The binder covers a surface of the MEDS domain-containing protein from Planococcaceae that is built largely from loops, with aromatic side chains lying among glycines and polar and charged residues. The binder itself is a 66-residue minibinder.

Target sequence: MLEIKIPEFTAKLRHNDGAHIFYLSEEKEAYIKNALVFILDGIRNEDYVLMIENPRLTPLICQQLEQLVTEEELKTVRFANNFEFYWRQGDFLPESIIQYFKNTLKAASLEGRSFRTWGHIEWGNQGDFEEKILTYDNNANKFVTENKFIAVCAYDSPRVSEQLQTQLRARHNYLMEDDRINVIPVSW

Starting binder sequence: MKKEILKFIKKMFKNFGGVEPEELKEIVISIVEGRLKDLDPEVREELLNLYLNSFDEYLELIEEEQ

This is the structural model for those sequences.
Amino acid sequence: MLEIKIPEFTAKLRHNDGAHIFYLSEEKEAYIKNALVFILDGIRNEDYVLMIENPRLTPLICQQLEQLVTEEELKTVRFANNFEFYWRQGDFLPESIIQYFKNTLKAASLEGRSFRTWGHIEWGNQGDFEEKILTYDNNANKFVTENKFIAVCAYDSPRVSEQLQTQLRARHNYLMEDDRINVIPVSW
Amino acid sequence: MKKEILKFIKKMFKNFGGVEPEELKEIVISIVEGRLKDLDPEVREELLNLYLNSFDEYLELIEEEQ
Repeated sequence: MLEIKIPEFTAKLRHNDGAHIFYLSEEKEAYIKNALVFILDGIRNEDYVLMIENPRLTPLICQQLEQLVTEEELKTVRFANNFEFYWRQGDFLPESIIQYFKNTLKAASLEGRSFRTWGHIEWGNQGDFEEKILTYDNNANKFVTENKFIAVCAYDSPRVSEQLQTQLRARHNYLMEDDRINVIPVSW
Repeated sequence: MKKEILKFIKKMFKNFGGVEPEELKEIVISIVEGRLKDLDPEVREELLNLYLNSFDEYLELIEEEQ
């Protein structure tokens, strides 16, 4: 099992590979640290960084980020509210979410930059949303693969059922945990 | 308009029913503010209040049914 850090991982991907990373988060402090490392690595590589994050964590991440980088470096980092992004119509609608993703990226002034995204997916209830999550994940994987960018899809581990975890693990080449990224072997 | 707002509120309670009402209200505010961001501030506040009134009314209704 390969255990690598985000900067080493992204360096290995610089030959135009896309990566759809499944992150099961358990510890808030580790989550914030990993998000910061993701952003800092994006800035170092001159990527446009889209952070789709909740309104409680966004200020905590921004406060720490402001201590680490200049205002000029922050110009390539954008935060979007994850509830607005994923739940715009009061429901989780995979095709609408992907279309909004596409529109958001088209509106961004990339100026020749690659981009990377960090999406924190949250929900409140059990119900039929697991099928919608899996449908979204399939559509997101196609979108990431076709456009060859790095995407972290983060979930709170206690909120993801064992069955959903098993299905999500089977659909990703890269599993991120609080202290490592695991590369899951696939035949491509 | 009132029917569309209520439809949205019902969906939020269905999808986030396990969340405390105060927290769910903050989620609703987050979504609605994002949807209304390009509007004139006075119109934006008026519409946000319509959503929040619908939220409070619906919360009262479902609590009475319990």

All effects on binding described here are estimated from computed structures, and none has been tested by experiment.

In the starting design, the binder's first helix lays Phe8, Lys11 and Met12 against the target loop around Gly90. Further along, Asn15 meets target Trp87, and Phe16 reaches target Phe83, Trp87, Trp123 and Gly124. A binder loop passes target Asn125 and leads into the second helix, where Ile27 and Ile31 both rest on target Phe83. Each step alters binder residues in the running best and is judged against it.

## Step 1: Ile27

Changing Ile27 to Tyr is predicted to be strongly deleterious. The isoleucine, in the second helix, lies against target Phe83, whereas the tyrosine variant cannot be placed reliably on the target. Aromatic rings can pair well, but here the larger side chain may not fit. The starting design remains the running best.

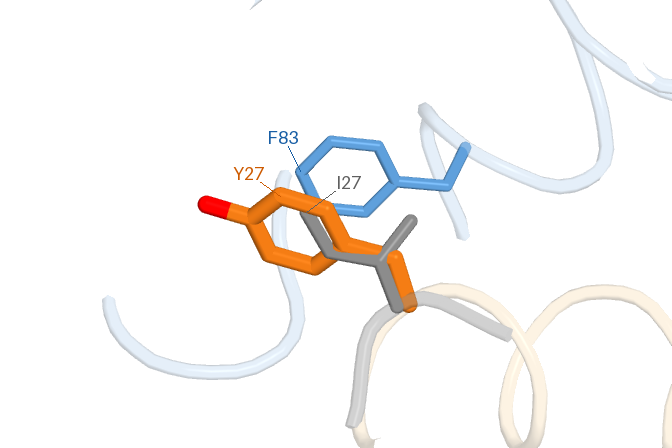
Binder Ile27 to Tyr beside target Phe83, with the old side chain in gray, the new one in orange and the target in blue. Dashes in these pictures mark polar contacts in a single prediction; some don't hold up in repeat predictions, and the text doesn't count them.

## Step 2: Gly17 and Leu36

With Gly17 to Leu and Leu36 to Asn, predicted binding is improved. Gly17, in the binder loop, only grazes target Asn125, while Leu17 forms a hydrogen bond with it, main chain to main chain. Leucine is less flexible than glycine and may steady the loop. Position 36, in the second helix, has no consistent target contact before or after.

Elsewhere, binder Asn15 gains contact with target Phe129, and binder Arg35 with target Arg88. Binder Phe16 loses contact with target Gly124, and the hydrogen bonds from binder Gly18 to target Asn125 and binder Ser30 to target Asn81 disappear. Neither change can be credited alone, and both are carried forward.

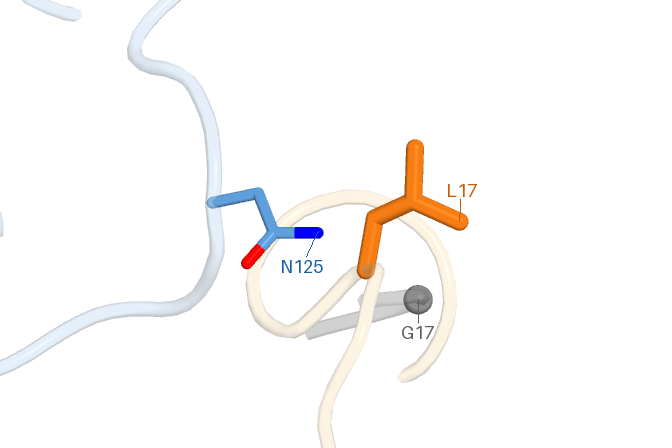
Binder Gly17 to Leu beside target Asn125.

## Step 3: Lys11 and Gly18

The calculation strongly disfavors Lys11 to Tyr combined with Gly18 to Asn. In the running best, Lys11 lies against target Gly90 and Asp91, and Gly18 brushes target Asn125. The variant has no dependable binding mode and is dropped. Losing a positive charge near the aspartate, or the loop glycine's backbone freedom, could each be responsible.

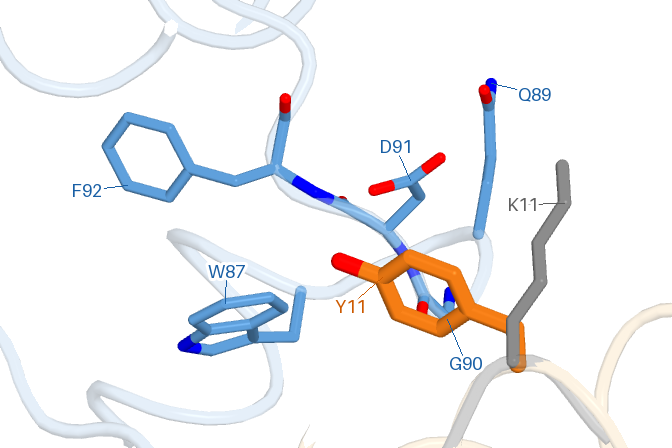
Binder Lys11 to Tyr, overlaid on the earlier design's pose, with target Trp87 and Gln89 through Phe92.

## Step 4: Asn15

Predicted binding is much weaker after Asn15 to Leu, and the change is not kept. This first-helix asparagine contacts target Trp87 and Phe129 and hydrogen bonds to target Asp91 and the Gly90 backbone, while its own backbone bonds to that of target Gly124. Leucine is similar in size but cannot make side-chain hydrogen bonds, which may explain why the variant's placement is uncertain.

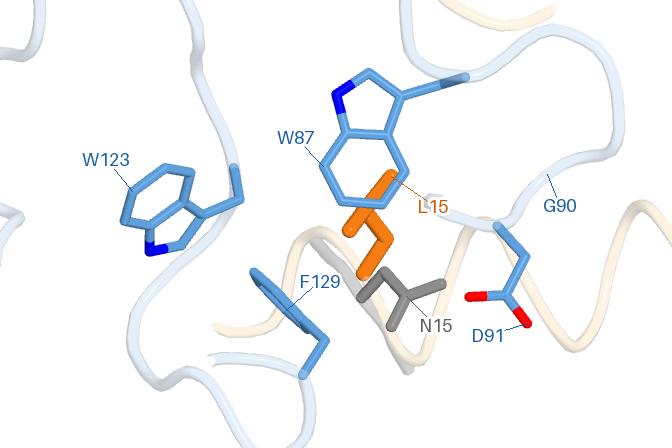
Binder Asn15 to Leu, overlaid on the earlier design's pose, with target Trp87, Gly90, Asp91, Trp123 and Phe129.

## Step 5: Ile27

Ile27 to Glu is predicted to be very harmful. Isoleucine offers target Phe83 a nonpolar surface, and with glutamate no well-defined complex emerges. A carboxylate against that ring would probably lose water without gaining a polar partner. Ile27 stays.

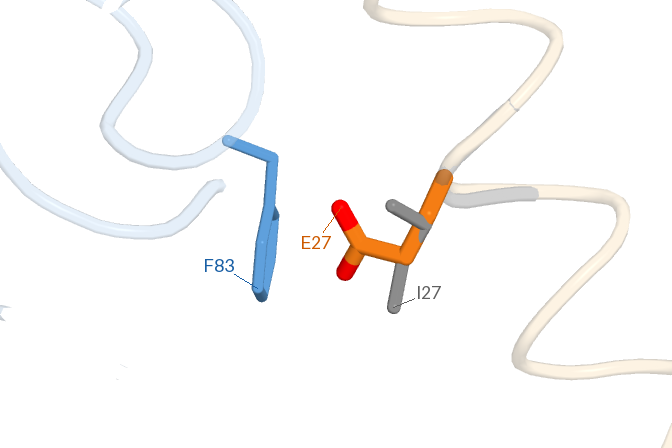
Binder Ile27 to Glu, overlaid on the earlier design's pose, beside target Phe83.

## Step 6: Phe8 and Phe16

Together, Phe8 to Leu and Phe16 to Met greatly reduce predicted binding. In the first helix, Phe8 covers target Gln89 and Gly90, and Phe16 sits among target Phe83, Trp87 and Trp123. The variant finds no convincing position on the target. Both replacements are hydrophobic, which suggests that ring size or shape matters at one site at least. Both phenylalanines are retained.

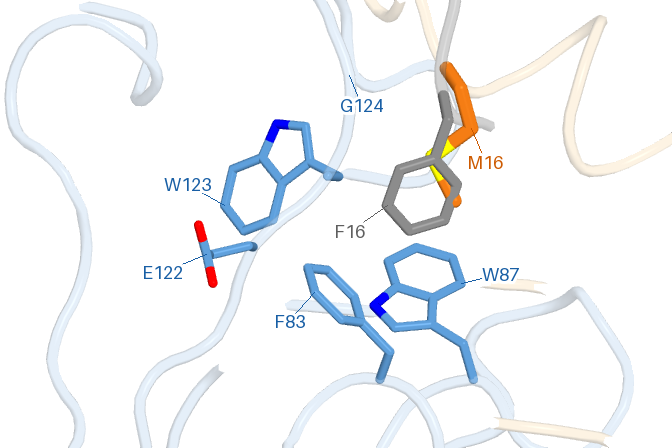
Binder Phe16 to Met, overlaid on the earlier design's pose, with target Phe83, Trp87 and Glu122 through Gly124.

## Step 7: Asn15

Asn15 to Ser is heavily disfavored by the calculation and is discarded. The modelled complex is too uncertain for new contacts to be assigned. Serine is polar, but is probably too short to reproduce the asparagine's hydrogen bonds to target Gly90 and Asp91. Read alongside the leucine result, this suggests that the site needs both polarity and reach.

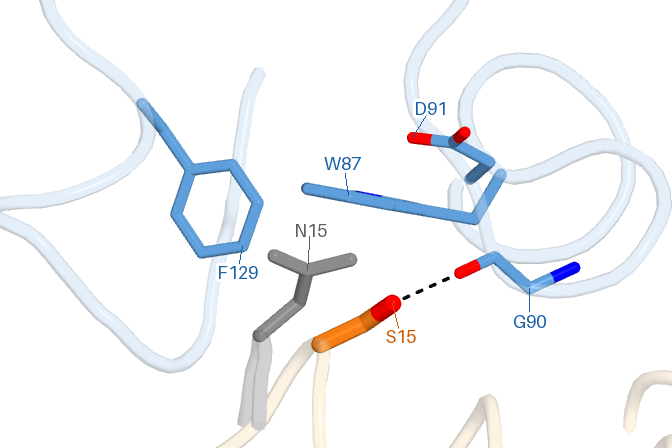
Binder Asn15 to Ser with target Trp87, Gly90, Asp91 and Phe129.

## Step 8: Phe8 and Ile27

Pairing Phe8 to Tyr with Ile27 to Tyr is predicted to be highly deleterious, so neither is kept. The original residues contact target Gln89 and Gly90, and target Phe83, respectively, but the variant lacks a reliable docked arrangement. Tyr27 alone is very unfavorable in the starting design and could account for this result, leaving the effect of a hydroxyl at position 8 unresolved.

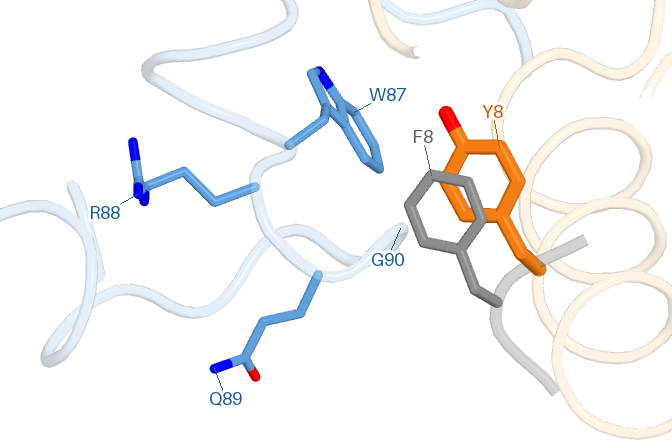
Binder Phe8 to Tyr with target Trp87, Arg88, Gln89 and Gly90.

## Step 9: Ile27

Ile27 to Met makes predicted binding far weaker. Methionine still lies against target Phe83, as isoleucine does, so the contacts do not explain the loss. A flexible, unbranched chain may support the ring less firmly than the compact isoleucine. The running best is unchanged.

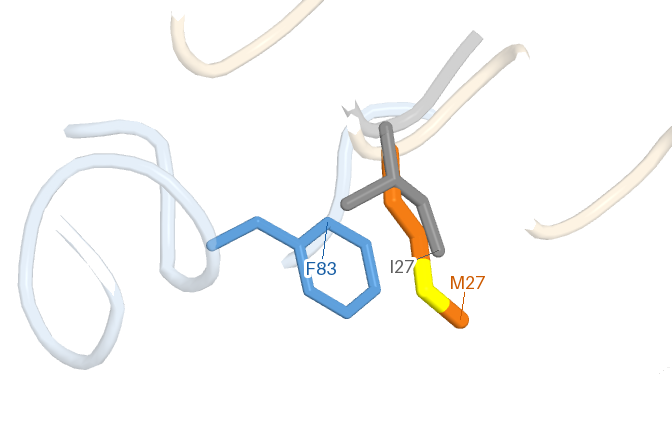
Binder Ile27 to Met beside target Phe83.

## Step 10: Phe16 and Val19

The combination of Phe16 to Pro and Val19 to Phe is predicted to be severely harmful. Phe16 ordinarily engages target Phe83, Trp87 and Trp123, while Val19, in the loop, only skims target Gly124. No trustworthy complex is obtained for the variant. Proline removes the aromatic ring and a backbone hydrogen-bond donor from the helix, making it a plausible cause, although the bulk of Phe19 may contribute. Both changes are set aside.

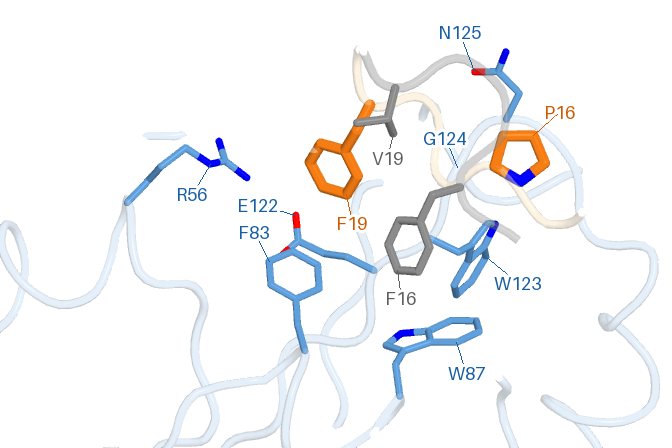
Binder Phe16 to Pro and Val19 to Phe, overlaid on the earlier design's pose, with target Arg56, Phe83, Trp87 and Glu122 through Asn125.

## Step 11: Met12 and Leu17

Predicted binding is sharply reduced by Met12 to Lys with Leu17 to Asn, and the pair is dropped. Beforehand, Met12 rests on target Gly90 and the Leu17 backbone bonds to target Asn125; afterward, the binder's position is uncertain. Lysine may bring a charge into a sheltered site, or asparagine may alter the loop's preferred shape, but this step cannot separate the two.

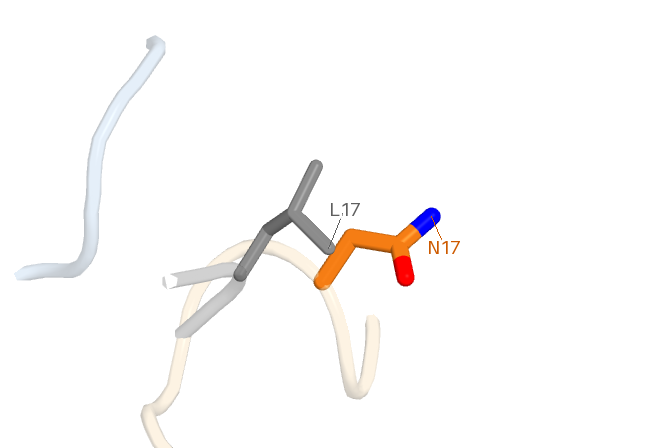
Binder Leu17 to Asn, overlaid on the earlier design's pose, with no target residue near enough to be drawn.

## Step 12: Ile27

The calculation strongly disfavors Ile27 to Leu. The contact with target Phe83 gives way to a poorly defined complex, even though leucine has the same size and similar hydrophobicity. With tyrosine, glutamate and methionine also disfavored, a reasonable inference is that the site depends on the shape of isoleucine, which branches next to the backbone. Ile27 is retained.

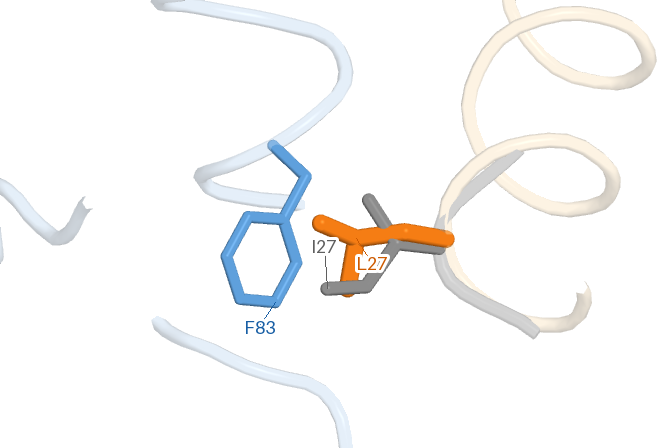
Binder Ile27 to Leu, overlaid on the earlier design's pose, beside target Phe83.

## Step 13: Ile31

Changing Ile31 to Thr is predicted to be very deleterious. From the second helix, Ile31 contacts target Phe83, Trp87 and Arg88, while the threonine variant cannot be positioned with any assurance. Threonine keeps the branching but is smaller and carries a hydroxyl, so it probably covers this largely nonpolar patch less well. The change is not kept.

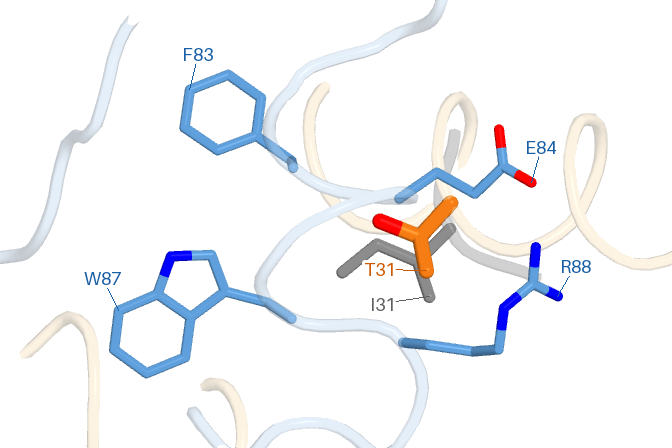
Binder Ile31 to Thr with target Phe83, Glu84, Trp87 and Arg88.

## Step 14: Met12

Met12 to Ile is predicted to be beneficial. Both side chains rest on target Gly90. Elsewhere, binder Ser30 regains its hydrogen bond to target Asn81, and binder Asn15 loses contact with target Phe129. These shifts do not clearly explain the gain, though a less flexible nonpolar side chain may sit more steadily against the glycine. Ile12 joins Leu17 and Asn36 in the running best.

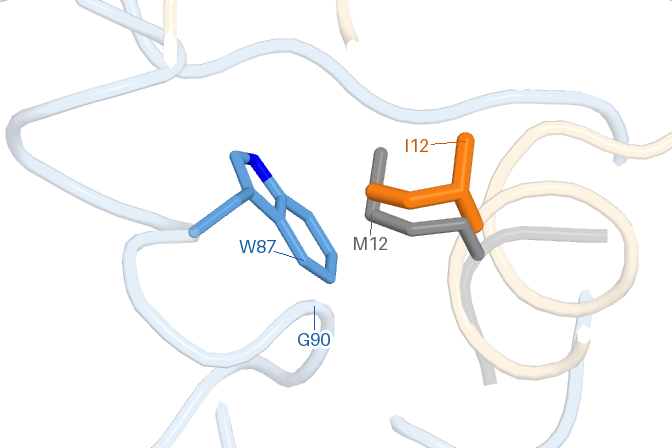
Binder Met12 to Ile with target Trp87 and Gly90.

## Step 15: Val19

Predicted binding is stronger with Val19 to Arg. The valine makes only glancing contact with target Gly124 and Arg159. Arginine extends from the binder loop to form a salt bridge with target Glu122 and a hydrogen bond to the backbone of target Trp123. It also approaches the positive charge of target Arg159, but the new interactions appear to outweigh any repulsion. Arg19 is carried forward.

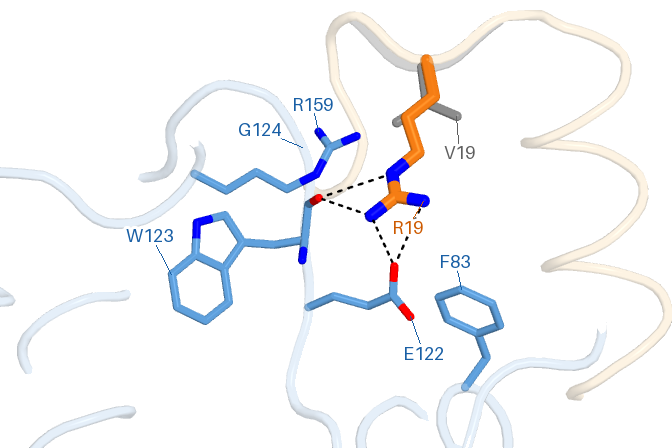
Binder Val19 to Arg with target Phe83, Glu122, Trp123, Gly124 and Arg159.

## Step 16: Lys14 and Phe16

Lys14 to His together with Phe16 to Val is predicted to be highly harmful. In the first helix, Lys14 forms a salt bridge with target Asp128, and Phe16 meets target Phe83, Trp87 and Trp123. The variant yields no credible bound structure. Histidine is shorter than lysine and mostly uncharged, and valine is much smaller than phenylalanine, so either change could be responsible. Neither is kept.

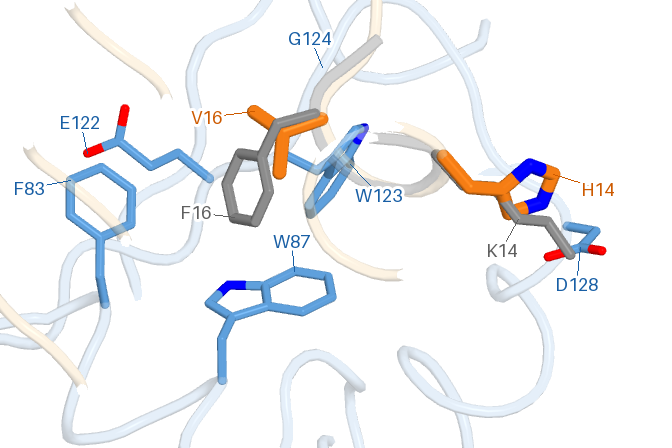
Binder Phe16 to Val and Lys14 to His, overlaid on the earlier design's pose, with target Phe83, Trp87, Glu122 through Gly124 and Asp128.

## The resulting design and its interface

The best design overall comes from step 15 and carries Met12 to Ile, Gly17 to Leu, Val19 to Arg and Leu36 to Asn. Its predicted binding is much stronger than that of the starting design, and its interface is modelled with confidence.

Final binder sequence: MKKEILKFIKKIFKNFLGREPEELKEIVISIVEGRNKDLDPEVREELLNLYLNSFDEYLELIEEEQ

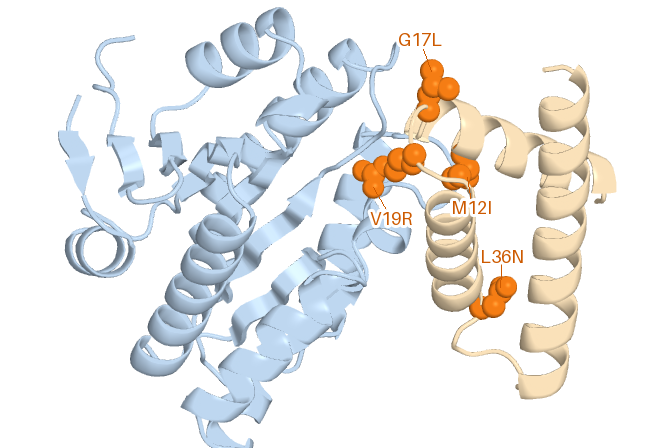
The whole final complex, with the target in pale blue, the binder in pale orange and the side chains that differ from the start as orange spheres.

The predictions favor a binder that meets target Phe83, Trp87 and Trp123 with closely fitting nonpolar side chains: isoleucine at binder positions 27 and 31, and phenylalanine at 16. The isoleucines are supported by single changes, whereas the case for Phe16 rests on its contacts and on paired changes. Along the target's Gly90 loop, the predictions favor asparagine at binder position 15, probably for its hydrogen bonds, and isoleucine over methionine at 12. Binder Phe8, Lys11 and Lys14 are reasonable to retain, although their individual contributions are not isolated.

In the binder loop, the calculation favors arginine at 19, long enough to bring a positive charge to target Glu122. Leucine at 17, with its backbone bonded to target Asn125, is favored in combination with binder Asn36. The predictions argue against leucine or serine at 15, threonine at 31, and tyrosine, glutamate, methionine or even leucine at 27, where hydrophobicity appears insufficient without a matching shape.